Scientist: The chemical problem here is a mixed surface. The target, a putative Se/S carrier protein-like domain-containing protein from Clostridiaceae, offers a helix with greasy side chains set among acids and lysines, beside polar loops. A binder must bury the grease and still satisfy the charges. The partner is an antibody Fv, numbered sequentially along each chain.
Target sequence: MEEYVFITFDSTNFALQAEDYLKKNNFSVTIIPTPREVTQSCGLSIRLNSAGIDEVKEIIGTQKIKIKSIYFLKKENGFKKIEEVKLS
Starting HC and LC sequences: VH: EVQLVESGGGLVKPGGSLKLSCAASGFTFSNYIMSWVRQSPEKRLEWVATILGTGSSTYYPDSVKGRFTISRDNAKNTLYLQMSSLRSDDTAIYYCTRDRGVEDGIEYWGQGTILTVSS VL: DIVVTQSPKFMSTSAGDRVSITCKARQDGSVIFNWYQQKPGQSPKLLIYRDNTRNTGVPDRFTGSGSGTDFTLTISSVQSEDVADYFCQQDKYLPYTFGAGTKLELK

Predicted complex (target, then binder):
């Protein structure tokens, strides 16, 4: 399946800190290059392999990781579509 | 009080190997991402390796990838840098560093240990 | 790799003067800069992170400014204890890269 949630960051350090925290807490995640459509984030993003948006919101609330944005990547009619997830 | 103390530097011939150590104290070692940064005789700074607090991922620039291996022993509060296939341009002061946690920037630097690669 | 160009390489100034050090990243998008001070015989110390935030204990005469790919460290009134090498570092892309440094001397 080529649909997934990914998290973007303001800096590489924030991305690495998030990778460390999520793996320490047994989340299945993958570091990926930030998709080219996302132009104001650092070059590393985190793909969520099994956790959903609700789990990410809880993690953000703990202030243990510092993220920029959350996106949903999906394919519709053979085209890639990236939609930002609103957190408020 | 955060302390980072490097050791293991020395004089090595080209093609040789050397392992650096960094003893960490004053913080919960396993909670922090650790890195090595080197400074050449011309005072240029270069990042050379990063390891996550868990040890689960490591990162390197192309200049050292395949020759250097960063590792950590969280039970001993010790960071390591195994270096092989050393070249004269690896000559530098090697600093053990700790990040700021969720903040940017390299907050803590050790005093450094000197590696000299010379015929 | 993101090339960071830092200037000037060397400056000689008088106590009380205002000085500026610039760093420019060669890339199409914006980057984030950290600034370090290295006094003679010492390890580098973090001065400014995320472009313009002073680290704890850094005097307010040190100011980071700029945006995009062009950033400046300003010392508003140089003191004798500011004699050091200064380095910038981009923190948005791996590998992290540093400017070549600026040596600040008095007189």
């Amino acid at each position: 399946m080529e649909e997934y949630v990914f998290i973007t960051f303001d800096s590489t350090n924030f991305a690495l800190q998030a990778e460390d925290y999520l793996k320490k807490n047994n989340f299945s995640v993958t570091i990926i290059p930030t998709p080219r459509e996302v132009t104001q984030s650092c070059g590393l993003s985190i793909r969520l392999n099994s956790a959903g948006i609700d789990e990410v919101k809880e993690i953000i609330g703990t202030q243990k990781i510092k993220i920029k944005s959350i996106y949903f990547l999906k394919k519709e009619n053979g085209f890639k579509k990236i939609e930002e997830v609103k957190l408020s | 009080e955060v302390q980072l103390v490097e050791s293991g530097g020395g004089l090595v011939k080209p093609g040789g190997s050397l392992k650096l150590s960094c003893a960490a104290s004053g913080f919960t070692f396993s909670n922090y991402i650790m890195s090595w940064v080197r400074q050449s005789p011309e005072k240029r700074l270069e990042w050379v390796a990063t390891i996550l607090g868990t040890g689960s991922s490591t990162y390197y620039p192309d200049s050292v990838k395949g020759r250097f291996t960063i590792s950590r022993d969280n039970a001993k509060n010790t960071l390591y840098l195994q270096m092989s296939s050393l070249r004269s341009d690896d000559t530098a002061i090697y600093y053990c560093t700790r990040d700021r946690g969720v903040e940017d920037g390299i907050e803590y630097w050790g005093q450094g240990t000197i590696l000299t690669v010379s015929s | 790799d993101i090339v960071v160009t830092q200037s000037p390489k060397f400056m000689s100034t008088s106590a009380g003067d205002r000085v500026s050090i610039t760093c420019k990243a060669r890339q199409d998008g914006s980057v984030i800069f950290n600034w370090y001070q290295q006094k003679p015989g010492q390890s580098p110390k973090l001065l400014i992170y995320r472009d313009n935030t002073r680290n704890t204990g850094v005097p307010d005469r040190f100011t980071g400014s700029g945006s995009g790919t062009d950033f400046t460290l300003t010392i508003s009134s140089v003191q004798s204890e500011d004699v050091a090498d200064y380095f910038c570092q981009q923190d948005k892309y791996l590998p992290y890269t540093f400017g070549a440094g600026t040596k600040l001397e008095l007189k």

Colleague: Everything I can say about binding is computed, not measured: it is judged from modelled structures of the complex and how their interfaces score. In the starting model, HC covers the helix around target Leu16, Glu19 and Asp20, while LC sits over target Thr12 and the loop from Gln40 to Gly43.

Scientist: The first step pairs two substitutions, HC I33S in CDR-H1 and LC Y93D in CDR-L3. HC Ile33 packs against target Leu16 and Gln17; LC Tyr93 packs on target Gly43 and its backbone hydrogen-bonds to target Thr12. Should this pair be avoided?

Colleague: Yes, predicted binding drops sharply, and the starting design stays the working design. Neither new residue has a reliably modelled contact. Both substitutions swap a large, largely nonpolar side chain for a small polar or charged one, which probably costs packing, but the pair can't be split.

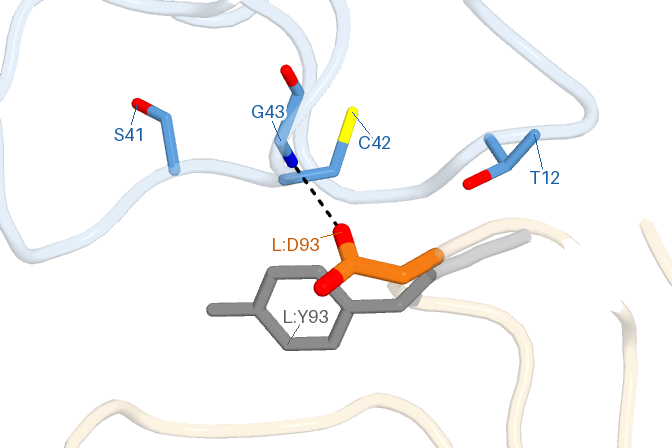
Close-up of LC Y93D with target Thr12, Ser41, Cys42 and Gly43; the old side chain is gray, the new one orange and the target's residues blue. Here and below, any dashes link polar atoms that lie close in one sampled model; the text counts only contacts that most of the models share.

Scientist: Next come HC G101E in CDR-H3 and LC T53N in CDR-L2. The backbone of HC Gly101 hydrogen-bonds to target Asn13 and Gln17; LC Thr53 has no steady contact. Would the two together disrupt binding to the target?

Colleague: No, they are predicted to enhance it, so both enter the working design. HC Glu101 only grazes target Gln17 and Lys64, and LC Asn53 still touches nothing steadily. Nearby, the HC Arg100 backbone gains a bond to target Gln17 and HC Val102 packs on Lys64, while HC Asp99 loses its bond to Gln17. An acid near a lysine may help, but credit stays shared.

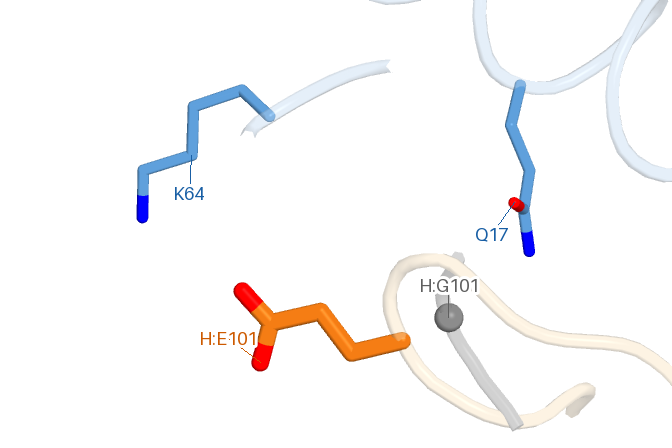
Close-up of HC G101E with target Gln17 and Lys64.

Scientist: This step combines HC G105S, in CDR-H3, with LC Y96F, in CDR-L3. HC Gly105 makes no steady contact, and LC Tyr96 packs on target Thr12. Should they go into the affinity-maturation round?

Colleague: Optional; predicted binding is about the same, and the working design is unchanged. HC Ser105 also touches nothing steadily, and LC Phe96 still packs on Thr12. The aromatic ring survives, which may be why little changes there.

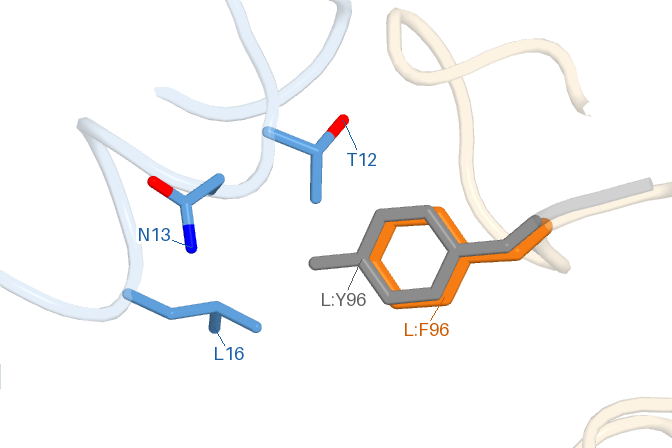
Close-up of LC Y96F with target Thr12, Asn13 and Leu16.

Scientist: HC Y59A removes a CDR-H2 side chain that packs on target Leu16 and hydrogen-bonds to target Glu19. What is the expected affinity change?

Colleague: A large decrease, so the working design keeps HC Tyr59. No contact for HC Ala59 is modelled with confidence. Alanine has neither the ring to cover the leucine nor a polar group for the glutamate, a likely reason for the loss.

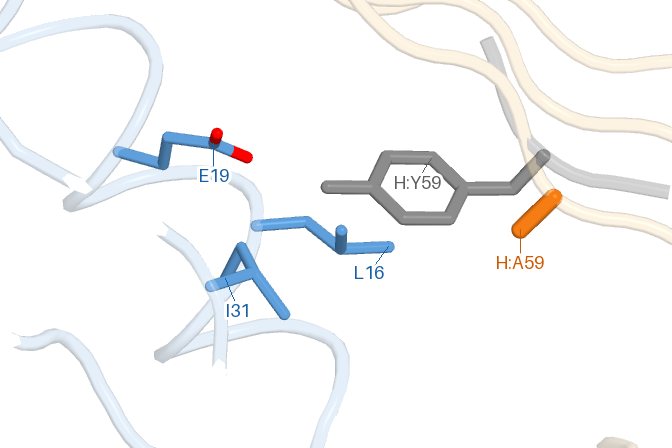
Close-up of HC Y59A with target Leu16, Glu19 and Ile31.

Scientist: A basic question, then: what does HC G53S do to affinity? That CDR-H2 glycine bonds to target Asp20 through its backbone.

Colleague: It raises it, by prediction, and the working design now carries HC Ser53. The backbone bond to Asp20 remains and the serine side chain adds another. That plausibly outweighs what fades nearby: HC Asn31's bond to target Lys24, HC Leu52's packing on Leu16, and HC Thr54's backbone bond to Asp20.

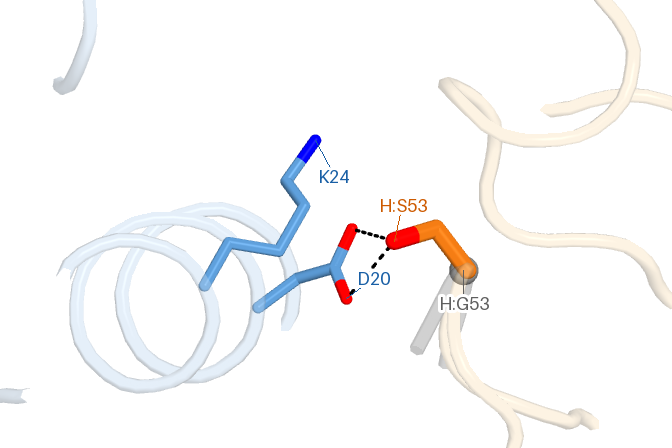
Close-up of HC G53S with target Asp20 and Lys24.

Scientist: Back to HC Tyr59, which still covers target Leu16 and bonds to Glu19. With Y59D, is the variant a weaker or stronger partner?

Colleague: Much weaker, it appears from the model, and the substitution is not kept. Again the new residue has no dependable contact. Aspartate lacks the ring and would bring negative charge towards Glu19, which likely hurts.

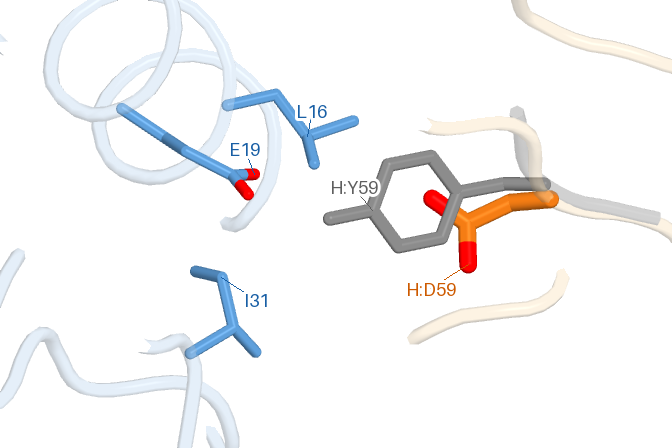
Close-up of HC Y59D with target Leu16, Glu19 and Ile31.

Scientist: LC D91E lengthens an acid in CDR-L3. LC Asp91 pairs backbone to backbone with target Thr12, and its side chain bonds to the backbone of target Asn13. Should it be avoided?

Colleague: Not necessarily; it is predicted to be neutral, and LC Asp91 stays. LC Glu91 keeps the backbone pairing and packs on Asn13 instead of bonding to it. Keeping both the charge and that pairing may explain the small effect.

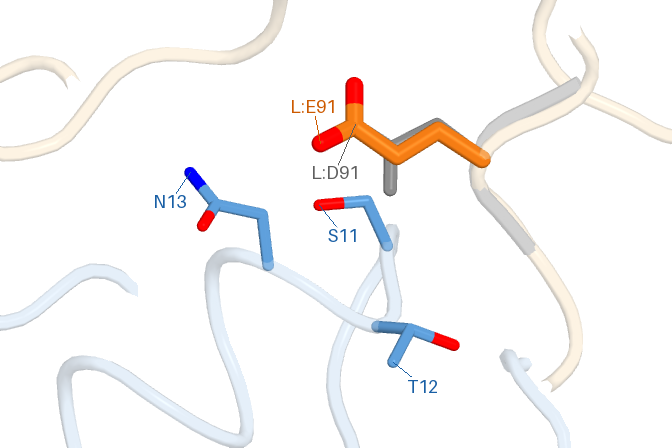
Close-up of LC D91E with target Ser11, Thr12 and Asn13.

Scientist: LC Y96F returns, this time alone. LC Tyr96 packs on target Thr12. Would losing the hydroxyl disrupt binding?

Colleague: No, predicted binding looks undisturbed, and the working design keeps the tyrosine. LC Phe96 packs on Thr12 just as before, so the ring seems to matter more than the hydroxyl.

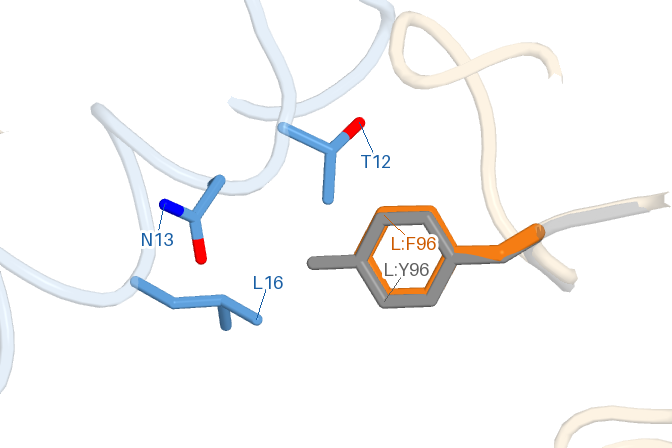
Close-up of LC Y96F with target Thr12, Asn13 and Leu16.

Scientist: HC S57Y puts a ring in CDR-H2 where HC Ser57 hydrogen-bonds to target Glu19 and Lys23. Should it go into the affinity-maturation round?

Colleague: Optional; predicted binding seems unaffected, and HC Ser57 remains. HC Tyr57 gives up both bonds and packs on Lys23, while HC Ser53 gains a bond to target Lys24. New packing may roughly repay the lost polar contacts.

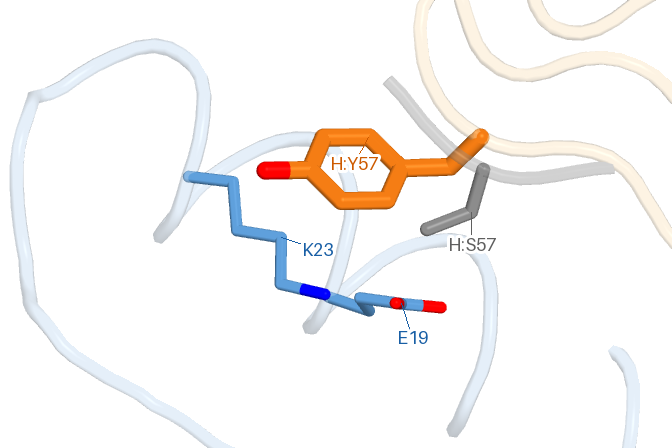
Close-up of HC S57Y with target Glu19 and Lys23.

Scientist: HC N31K adds positive charge in CDR-H1, where HC Asn31 lies only marginally near target Asp20 and Lys24. What affinity change is expected?

Colleague: None to speak of, so HC Asn31 stays. The HC Lys31 backbone bonds to Lys24. With an acid and a lysine both close by, the added charge may find attraction and repulsion that roughly cancel.

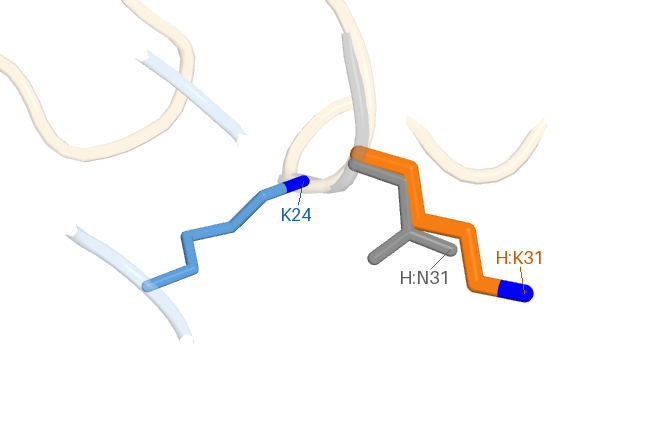
Close-up of HC N31K with target Lys24.

Scientist: Now HC S56L, in CDR-H2, joins LC Y96E, in CDR-L3. HC Ser56 just brushes target Lys23; LC Tyr96 packs on Thr12. What does the pair do to affinity?

Colleague: It reduces it, by prediction, and neither substitution is kept. HC Leu56 still only brushes Lys23, and LC Glu96 has just slight contact with Thr12 and Asn13. HC Asp104 also stops packing on target Phe14. Trading a ring for a charge is a plausible cause, though HC S56L was never judged alone.

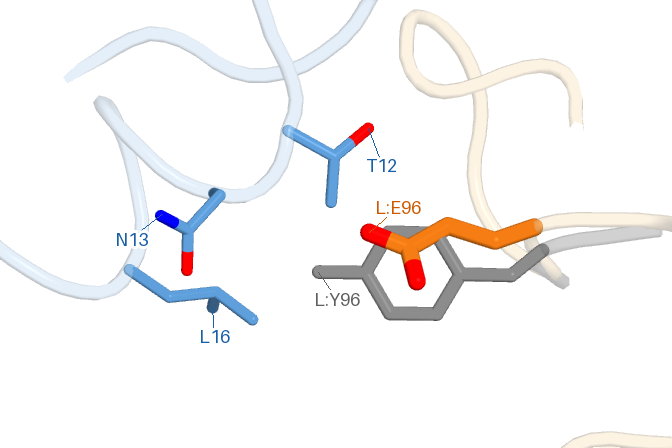
Close-up of LC Y96E with target Thr12, Asn13 and Leu16.

Scientist: HC L52V, in CDR-H2, comes with HC D99N, in CDR-H3. HC Leu52 packs on target Glu19 and Asp20; HC Asp99 bonds to Asn13 and Gln17 and packs on Gln17. Is this variant a weaker or stronger partner?

Colleague: Much weaker, it appears from the prediction, so both original residues stay. HC Val52 reaches only Asp20, and HC Asn99 bonds only to Asn13. A shorter side chain and a lost negative charge could each contribute; the step can't separate them.

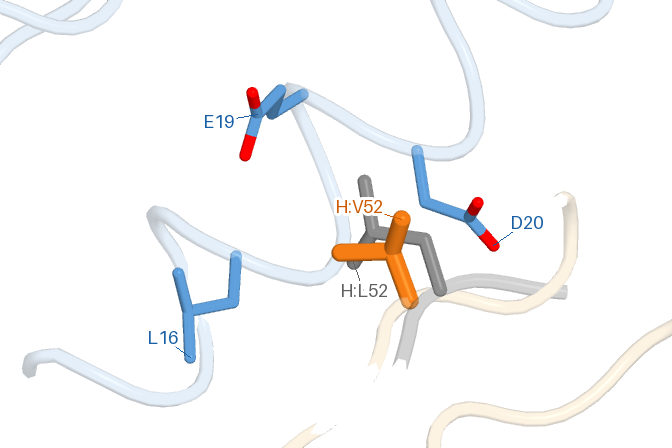
Close-up of HC L52V with target Leu16, Glu19 and Asp20.

Scientist: HC G105P stiffens a CDR-H3 position that has no steady target contact. Should it be avoided?

Colleague: No, it is predicted to boost binding, and HC Pro105 joins the working design. It touches nothing steadily itself. Nearby, HC Arg100 gains a backbone bond to and packing on target Asn13, and HC Val102 packs on Phe14, while HC Glu103 and Asp104 lose contacts. Proline's rigidity may favor a better loop shape, but the contacts don't settle it.

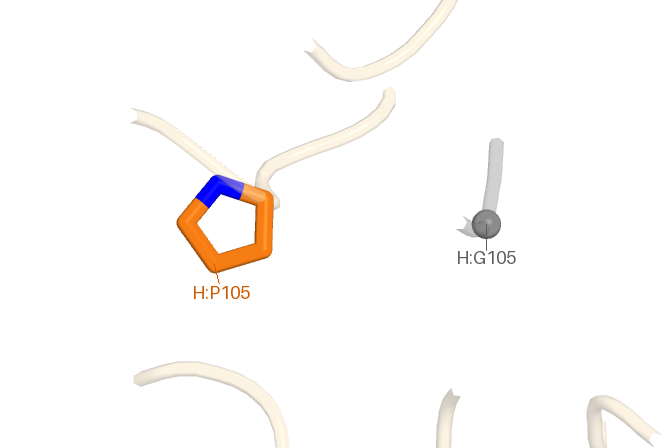
Close-up of HC G105P, with the old binder laid onto the new pose; no target residue is close enough to be drawn.

Scientist: HC R100N shortens a CDR-H3 residue whose backbone bonds to target Asn13 and Gln17 and which packs on Asn13. Would it disrupt binding?

Colleague: No, predicted binding looks undisturbed, and HC Arg100 stays. HC Asn100 keeps the backbone bond to Gln17 and reaches Asn13 through its side chain. Those polar contacts may make up for the lost packing.

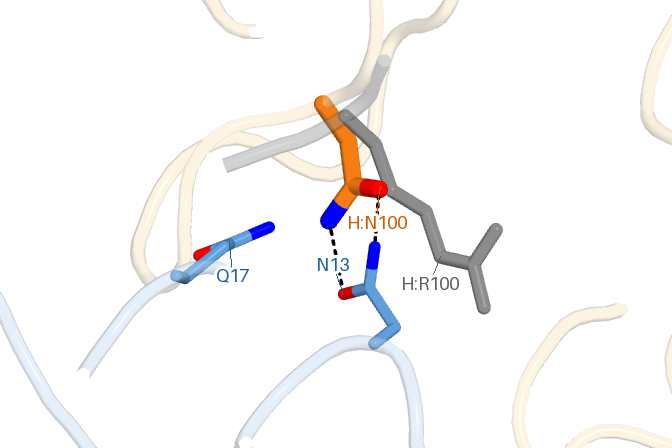
Close-up of HC R100N with target Asn13 and Gln17.

Scientist: HC D104G, in CDR-H3, is paired with LC I32F, in CDR-L1. HC Asp104 has no steady contact now, and LC Ile32 merely skims target Asp10. Should they go into the affinity-maturation round?

Colleague: No; together they seem to undermine predicted binding, and the working design stands. HC Gly104 gains backbone bonds to Asn13 and Gln17, and LC Phe32 packs on Asp10, yet HC Arg100 loses its Asn13 contacts and HC Val102 leaves Phe14. Glycine may loosen the loop, but the share of each substitution is unknown.

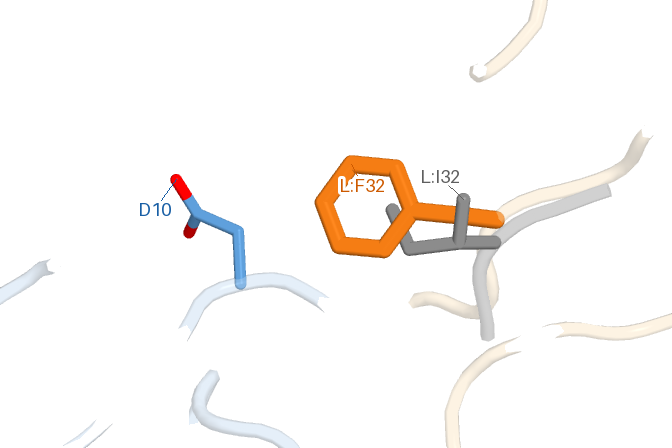
Close-up of LC I32F with target Asp10.

Scientist: So which design stands as the overall best?

Colleague: The one with HC G101E, G53S and G105P plus LC T53N, predicted to be far better than the start.
Final HC and LC sequences: VH: EVQLVESGGGLVKPGGSLKLSCAASGFTFSNYIMSWVRQSPEKRLEWVATILSTGSSTYYPDSVKGRFTISRDNAKNTLYLQMSSLRSDDTAIYYCTRDREVEDPIEYWGQGTILTVSS VL: DIVVTQSPKFMSTSAGDRVSITCKARQDGSVIFNWYQQKPGQSPKLLIYRDNNRNTGVPDRFTGSGSGTDFTLTISSVQSEDVADYFCQQDKYLPYTFGAGTKLELK

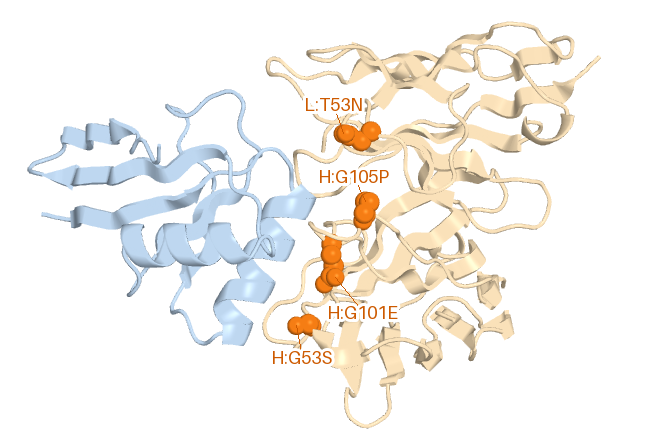
The whole final complex, target pale blue and binder pale orange, with side chains that differ from the start as orange spheres.

Scientist: What does this target want from a binder?

Colleague: The predictions most clearly favor tyrosine at HC 59, where a ring covers Leu16 and a polar group meets Glu19; alanine and aspartate both fail there. They favor a small hydroxyl at HC 53 for Asp20, and an aromatic ring at LC 96 over Thr12, with or without its hydroxyl. An acid suits LC 91, aspartate or glutamate alike.

Other lessons carry doubt, because substitutions came together. Keeping HC Ile33, Leu52 and Asp99 and LC Tyr93 looks prudent, as does avoiding a charge at LC 96. HC Glu101 arrived with LC Asn53, so its benefit isn't proven alone. Proline at HC 105 helps in the model without touching the target, whereas serine there, tested alongside LC Y96F, changed little. HC 31, 57 and 100 tolerate the replacements tried, so they look like places to adjust other properties.